Antibody variants against ribosome hibernation promoting factor

How does an antibody grip a surface crowded with charged and polar side chains that water already solvates well? This site on ribosome hibernation promoting factor from Oceanospirillales poses that problem: its helices and neighboring loops are rich in acids, with a few lysines and nonpolar patches among them. All structures and outcomes here come from a structural model, so they are plausible predictions that no experiment has checked.

Target sequence: MKVSINNRHSKVSPAIQEKIEQWLETSQNKYGEISSAQVIIEQSDRQDEVEATLHIKGKDVFAKATGENLYLAIDALSDKIDRQLAKIKEKLTHKKGAQKPAELIDEKELEAEFA

Starting antibody Fv: VH: QITLKESGPTLVKPTQTLTLTCTFSGFSLSKFGIYASWIRQPPGKALEWLASIAARYFTENNPSLKSRLTVTKDTSKNQVVLTMTNMDPVDTATYYCARIYFQVHIGFGFDIWGQGTLVTVSS VL: DIQMTQSPSSLSTSVGDRVTITCRASQDIHSYLAWYQQKPGKAPKLLIYAASKLQSGVASRFSGSGSGTDFTFTISSLQPEDVATYFCQQAKSDEITFGQGTKLEIK

The two are predicted to dock like this:
């Protein structure tokens, strides 16, 4: 998995990098291989914002979330992304008669409803 | 049971180099999300963060002590090592190792600490 | 760096009383704040993270609130085992800093 984490206004702390990478590793193990992930962080006086674009075989998955702090914003982001990954896994399992684990994902576009 | 234990000398002379080892038991330092830190507390004073090391070997050092500190880890021994040069009597403190395990929906505080080791620096 | 200032520096009160400790950050730290309990000769114990989230296994009489620069830690009904020093800690910056501590005693 190729991971890119950027903060628009400052460096990404090692702590935040660890939290995001732990999330992505866990999600890959549960929902199938992730080819790459791009995470963009924007922090403001009122709230922290994070967005992620994940490339899984044949699909792009995107979400954006906010929180009182960056840790909470990442938690919210992970929920939104993981929900989409779960839907992709469910559709592949249903189409293929539930014999194939979620290590490969159909190239059909699922993301039109999230664009 | 997850535990951390500090080991090393309890008495050093001024100008000497201190080396402390933190041994982790009950979980692996090779996992993502582990953020290991050294924190000291002079007798009767506030805690002072010294240095941290992440799973990808990225390090952060307290800027006021940066040139004196080196933190490394050896995942095969499940250990984190602090080296602090040019020790002075003002560095007398209890030295703790502690960890944060970053996971989604889990806290970001130091949830596991070693018992600490008192290091006395005297001439 | 971000300095953390606690108030009061010490407090003496009775079993059953409500205890309030404040922590002020020199800069906006949003909710990047944790609270610790430390008993004499022991390592700190995490009580509260993200300013208001209770750590697993911690008694519900402990709570935290606030965001930005002003934070409050509360013990709703003081128990004898709560005699300790309490610290706040910020993690907004890559330089971690702790408050100076509040010693809590029973009259």
């Amino acid at each position: 998995m190729k991971v890119s984490i950027n903060n628009r206004h400052s460096k990404v702390s090692p702590a935040i990098q660890e939290k995001i990478e732990q999330w992505l590793e866990t999600s890959q193990n549960k929902y199938g291989e992730i080819s790459s992930a791009q995470v963009i962080i924007e922090q403001s006086d009122r709230q922290d914002e994070v967005e992620a674009t994940l490339h899984i075989k044949g699909k792009d998955v995107f979400a954006k979330a906010t929180g009182e702090n960056l840790y909470l914003a990442i938690d919210a982001l992970s929920d939104k992304i993981d929900r989409q990954l779960a839907k992709i896994k469910e559709k592949l399992t249903h189409k293929k008669g539930a014999q194939k684990p979620a290590e490969l994902i159909d190239e059909k576009e699922l993301e039109a409803e999230f664009a | 049971q997850i535990t951390l234990k500090e080991s090393g000398p309890t008495l050093v002379k001024p100008t000497q180099t201190l080396t402390l080892t933190c041994t982790f038991s009950g979980f692996s330092l090779s996992k993502f999300g582990i953020y290991a830190s050294w924190i000291r507390q002079p007798p009767g004073k506030a805690l002072e963060w010294l240095a941290s090391i992440a799973a990808r070997y990225f390090t952060e050092n307290n800027p006021s002590l940066k040139s004196r500190l080196t933190v490394t880890k050896d995942t095969s021994k499940n250990q984190v090592v602090l080296t602090m040069t040019n020790m002075d009597p003002v560095d007398t403190a209890t030295y703790y190792c502690a960890r944060i395990y970053f996971q989604v929906h889990i806290g970001f505080g130091f949830d596991i600490w070693g018992q600490g080791t008192l290091v006395t620096v005297s001439s | 760096d971000i300095q953390m200032t606690q108030s009061p520096s010490s407090l003496s009160t009775s079993v059953g009383d409500r205890v309030t400790i404040t922590c002020r950050a020199s800069q906006d730290i949003h909710s990047y704040l944790a609270w610790y309990q430390q008993k004499p000769g022991k390592a700190p114990k995490l009580l509260i993270y993200a300013a208001s989230k209770l750590q697993s296994g911690v008694a519900s009489r402990f709570s935290g609130s606030g965001s930005g620069t002003d934070f409050t830690f509360t013990i709703s009904s003081l128990q004898p085992e709560d005699v300790a020093t309490y610290f706040c800690q910020q993690a907004k910056s890559d330089e971690i800093t702790f408050g100076q501590g509040t010693k809590l005693e029973i009259k």

Antibody residues are marked heavy or light and numbered sequentially along each chain. Each step is compared with the template, the best design up to that point.

Q: Step 1 makes heavy R56K. The arginine lies against target E21 and forms a salt bridge with it. Can lysine stand in?

A: The variant is predicted to bind worse, and the template stays. No reliable pose emerges. Since the charge is unchanged, arginine's reach or broad hydrogen-bonding head may be what matters.

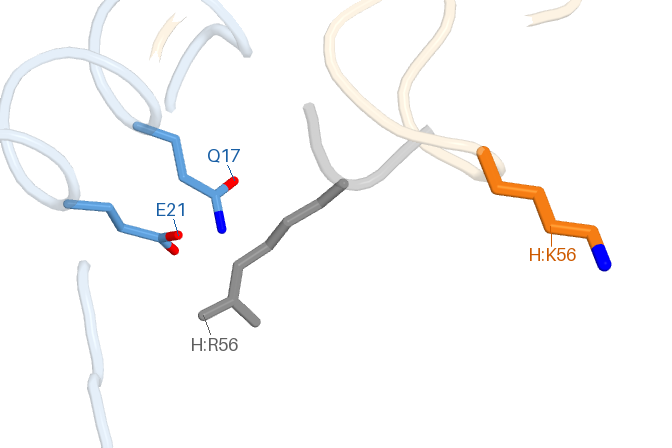
Heavy R56K near target Q17 and E21, with the old side chain gray, the new one orange and target residues blue. Only one of the repeated predictions is pictured each time, with dashes for its possible hydrogen bonds; the text follows the consensus of the predictions, so the two can differ.

Q: Step 2 pairs heavy F32V with heavy Y35I. The phenylalanine rests on target E21, Q22 and E25, and the tyrosine on target P14 and A15. How do smaller, branched side chains fare?

A: The pair is inferior by the score and is dropped. Its placement is uncertain. Lost surface coverage is a possible cause, but neither edit can be singled out.

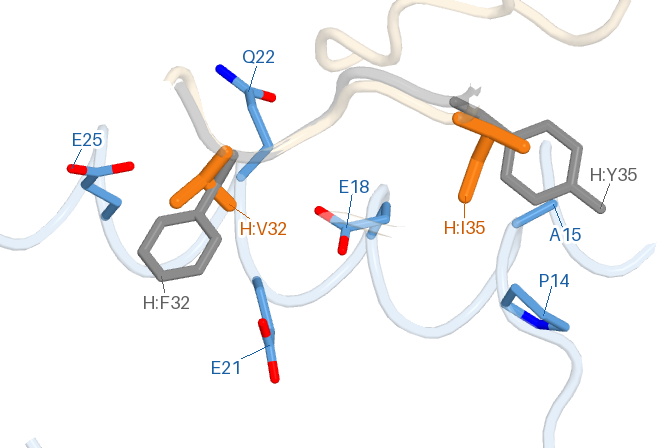
Heavy F32V and Y35I with target P14, A15, E18, E21, Q22 and E25.

Q: Step 3 makes light A91D, where alanine only grazes target Y71. What does an acid do here?

A: It is predicted to bind far better and becomes the template. The aspartate hydrogen-bonds to target Y71, and light K53 gains contact with target L72. The carboxylate probably gives the tyrosine hydroxyl a partner that alanine cannot supply.

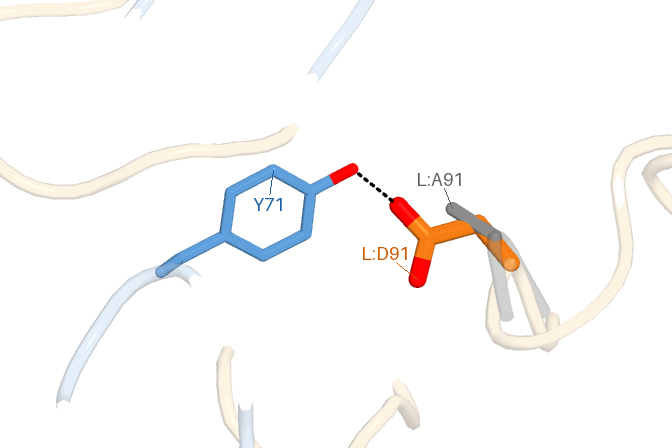
Light A91D beside target Y71.

Q: Step 4 combines heavy E60W, F102Y and H105D. The glutamate touches target P14, the phenylalanine sits against target A15, K19 and Y71, and the histidine hydrogen-bonds to target D79 and, through its backbone, D75. What follows?

A: By the score, this set is far inferior, and it is discarded. There is no dependable structure, though an aspartate facing two target acids could well be repelled.

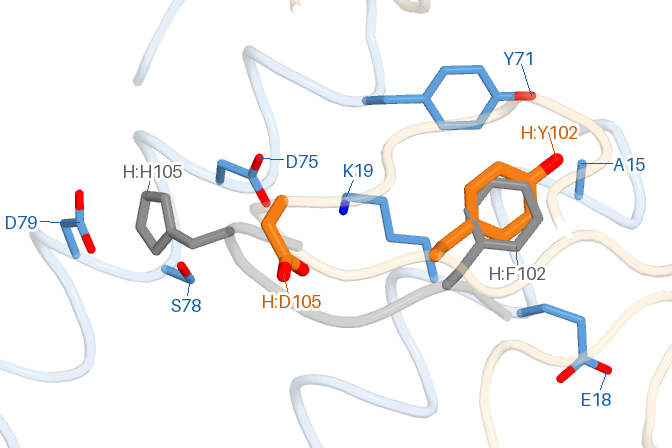
Heavy F102Y and H105D with target A15, K19, Y71, D75 and D79.

Q: Step 5 makes heavy Y35K, heavy F102W and light D91K. The old residues meet target P14 and A15; A15, K19 and Y71; and Y71, respectively. Do two lysines and a larger ring suit these places?

A: Predicted binding is far worse, so the template stands. The model settles on no clear pose. Losing the aspartate's hydrogen bond may contribute, as may crowding by tryptophan.

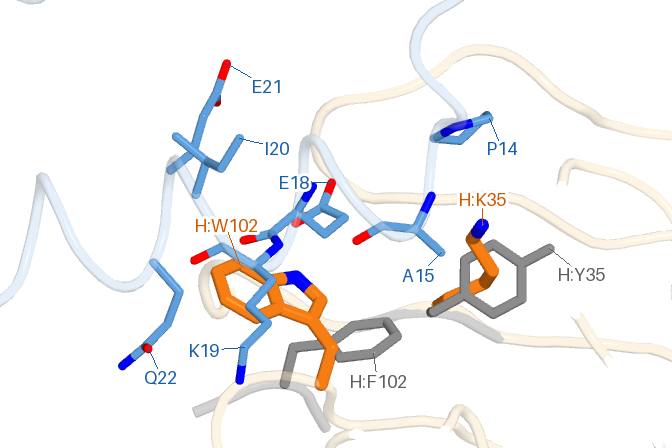
Heavy F102W and Y35K with target P14, A15, E18 and K19.

Q: Step 6 brings heavy F32W, Y57T and F102G. Heavy F32 covers target E21, Q22 and E25, and heavy F102 covers target A15, K19 and Y71, while the tyrosine has no lasting contact. What comes of redistributing the bulk?

A: The result is far inferior by the score and is set aside. Its contacts are unresolved, but glycine plausibly leaves a gap where the ring sits.

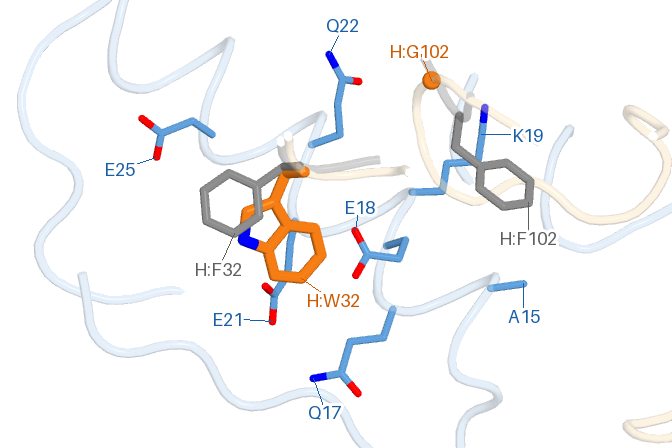
Heavy F32W and F102G with target A15, K19, E21, Q22 and E25.

Q: Step 7 makes heavy Y57S alone. Does a residue with no steady hold on the target matter?

A: The variant is predicted to bind worse and is not kept. Serine makes no steady contact either, so the contacts do not explain the loss.

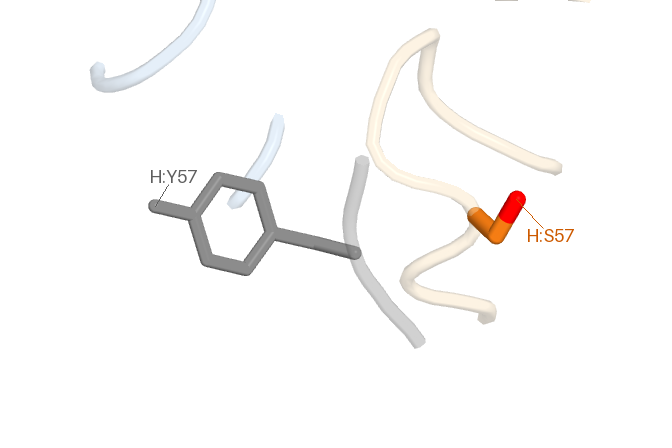
Heavy Y57S, with no target residue close enough to draw.

Q: Step 8 makes heavy A54R, where alanine lies against target E18. How does a positive charge fare beside this acid?

A: It is far inferior by the score, and alanine stays. No trustworthy pose is found. The spot may be too tight for arginine, since the backbones of heavy G33 and A55 also hold target E18 in the template.

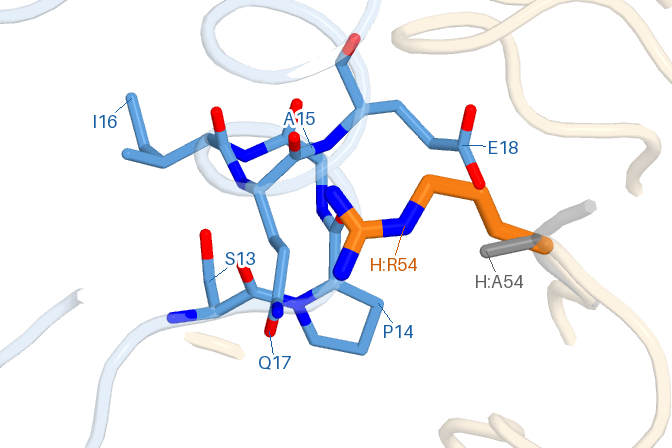
Heavy A54R beside target residues S13 through E18.

Q: Step 9 joins heavy F32Y, heavy Q103R and light D91S. The phenylalanine contacts target E21, Q22 and E25; the glutamine touches target Q22 and makes a backbone hydrogen bond to K19; the aspartate bonds to target Y71. What is the effect?

A: The model predicts far worse binding, and the template remains. With no clear pose the cause is open, though a weakened bond to target Y71 is one candidate.

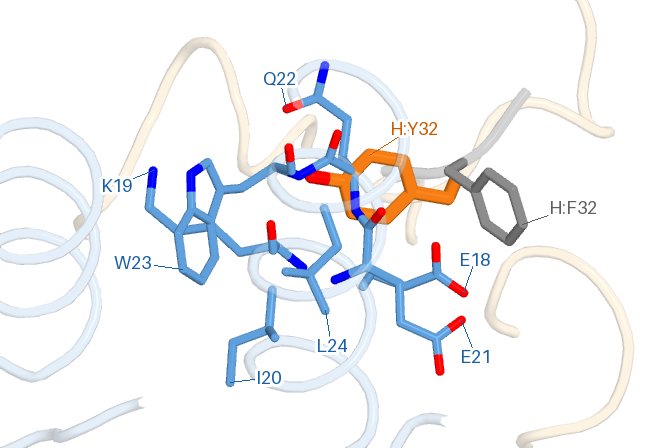
Heavy F32Y beside target residues E18 through L24.

Q: Step 10 makes heavy F32I and I34H. The phenylalanine spans target E21, Q22 and E25, while heavy I34 just brushes target E18. How does this pair compare?

A: It is superior by the score, and both edits enter the template. Heavy I32 keeps target E21 and E25, and the histidine hardly touches target E18. The pose shifts: heavy F102 reaches target E18, heavy Q103 trades its backbone bond to target K19 for hydrogen bonds to Q22 and T26, and heavy V104 leaves target W23 and S78. This reseating may underlie the gain, which cannot be assigned to either edit.

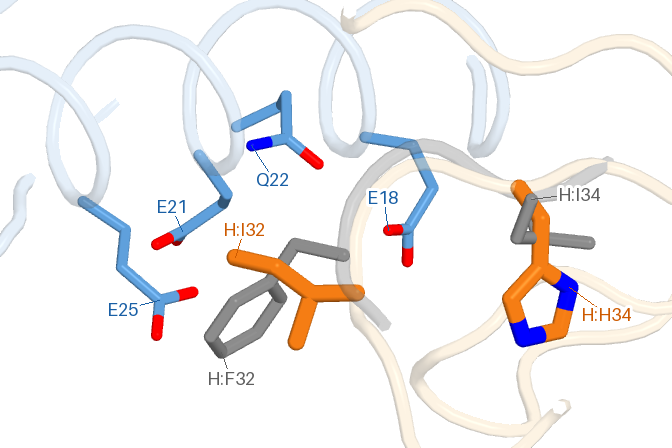
Heavy F32I and I34H with target E18, E21, Q22 and E25.

Q: Step 11 makes heavy F102L and light D91T. The ring contacts target A15, E18, K19 and Y71, and the aspartate now only skims target Y71. Can leucine and threonine serve?

A: This pair is predicted to bind worse and is left behind. Leucine misses target Y71 while keeping the other three contacts, and threonine only skims it. Heavy Q103 and V104 return to their earlier contacts. Lost aromatic packing may be the cost, though the edits are not tested separately.

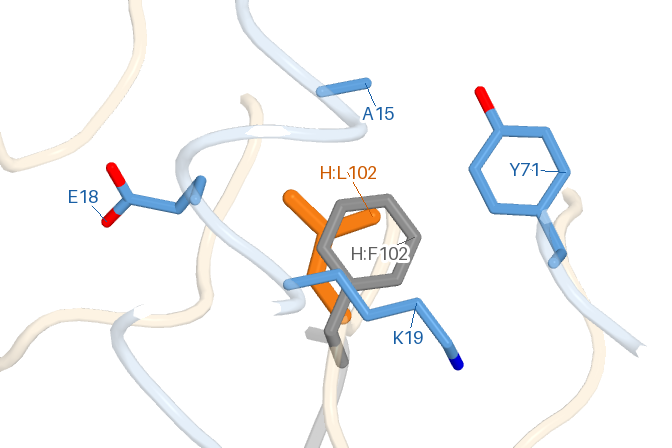
Heavy F102L with target A15, E18, K19 and Y71.

Q: Step 12 combines the reversion heavy H34I with heavy F58R and F108D. The histidine grazes target E18, heavy F58 rests on target P14, and heavy F108 on target A15 and Y71. What happens when charges replace two rings?

A: The design is predicted to bind better and becomes the template. Heavy I34 still only grazes target E18. Arginine keeps target P14, hydrogen-bonds to Q17 and forms salt bridges with E18 and E21. Aspartate pairs with target K19 and touches Y71, though it sits near the like-charged D75. As the pose shifts, heavy V104 settles on target W23, D75 and S78, and heavy Q103 loses its bonds to target Q22 and T26. Charge pairing probably helps, but credit belongs to the set.

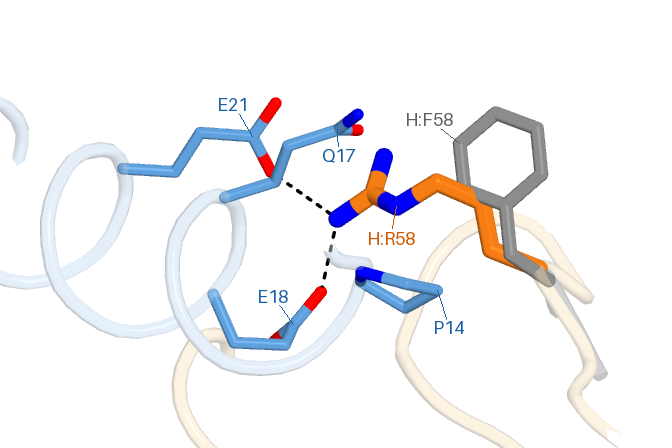
Heavy F58R with target P14, Q17, E18 and E21.

Q: Step 13 makes heavy F102K, replacing the ring that touches target A15, E18, K19 and Y71. Does lysine suit a place beside that glutamate?

A: By the score it is far inferior, so phenylalanine stays. The pose is undetermined. Lysine probably sacrifices flat nonpolar packing and may repel target K19.

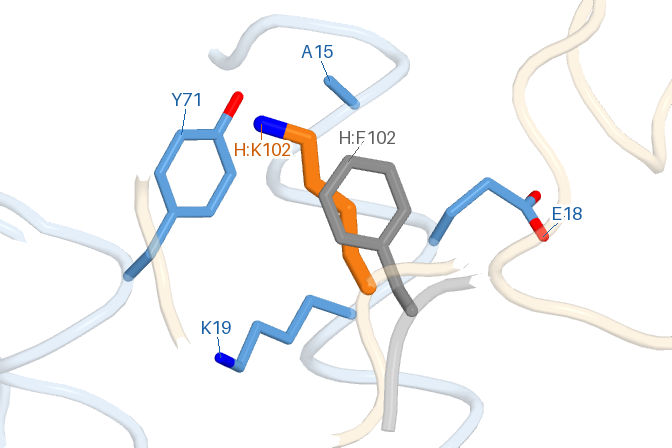
Heavy F102K with target A15, E18, K19 and Y71.

Q: Step 14 makes heavy F102D, replacing the same ring beside target K19. What about the opposite charge?

A: It too is predicted to bind far worse, leaving the template unchanged. Again no reliable pose appears. That both charges lose suggests this position depends on nonpolar bulk.

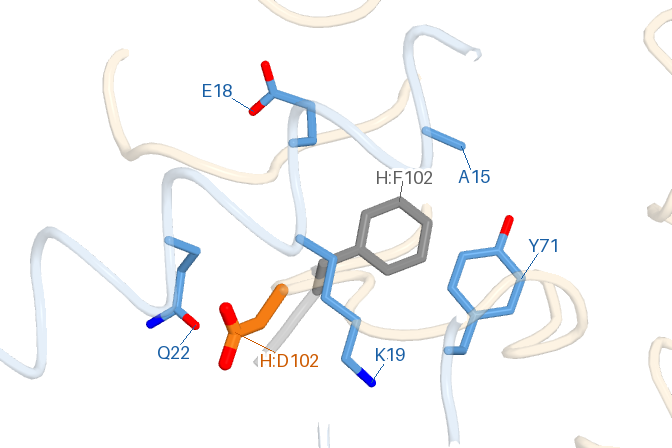
Heavy F102D with target A15, E18, K19, Q22 and Y71.

The best design overall comes from step 12. It carries heavy F32I, F58R and F108D with light A91D, has a confidently modelled interface, and is predicted to bind far better than the start.

Final sequence: VH: QITLKESGPTLVKPTQTLTLTCTFSGFSLSKIGIYASWIRQPPGKALEWLASIAARYRTENNPSLKSRLTVTKDTSKNQVVLTMTNMDPVDTATYYCARIYFQVHIGDGFDIWGQGTLVTVSS VL: DIQMTQSPSSLSTSVGDRVTITCRASQDIHSYLAWYQQKPGKAPKLLIYAASKLQSGVASRFSGSGSGTDFTFTISSLQPEDVATYFCQQDKSDEITFGQGTKLEIK

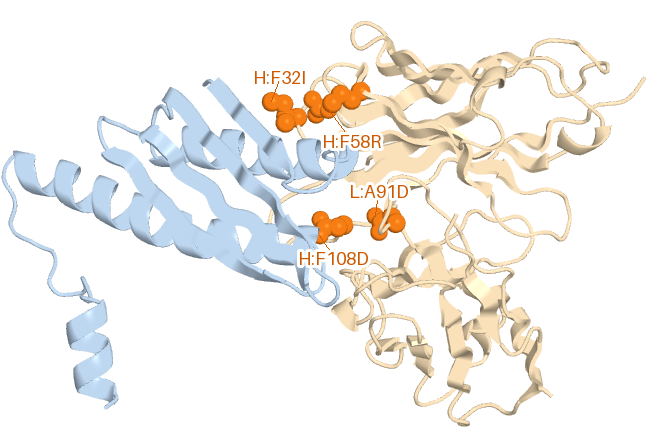
The whole final complex, with the target pale blue, the antibody pale orange and side chains that differ from the start as orange spheres.

Against this target, the predictions favor an aromatic center surrounded by well-placed polar partners. The center is heavy F102, against target A15, E18, K19 and Y71, and every variant that replaces it scores lower. Aspartate at light 91, bonding to target Y71, is the one gain traced to a single edit. Heavy R58, facing target E18 and E21, and heavy D108, facing target K19, are favored within a set, and isoleucine serves at heavy 32. Heavy Y35 covers target P14 and A15, heavy H105 bonds to target D75 and D79, and light H30, S31 and Y32, never varied, hydrogen-bond around target D48 and E68 through L70.

The predictions also favor keeping alanine at heavy 54, arginine at heavy 56 and tyrosine at heavy 57. They argue against either charge at heavy 102, and against adding a charge merely because its opposite lies nearby: it likely needs room to fit without displacing essential packing.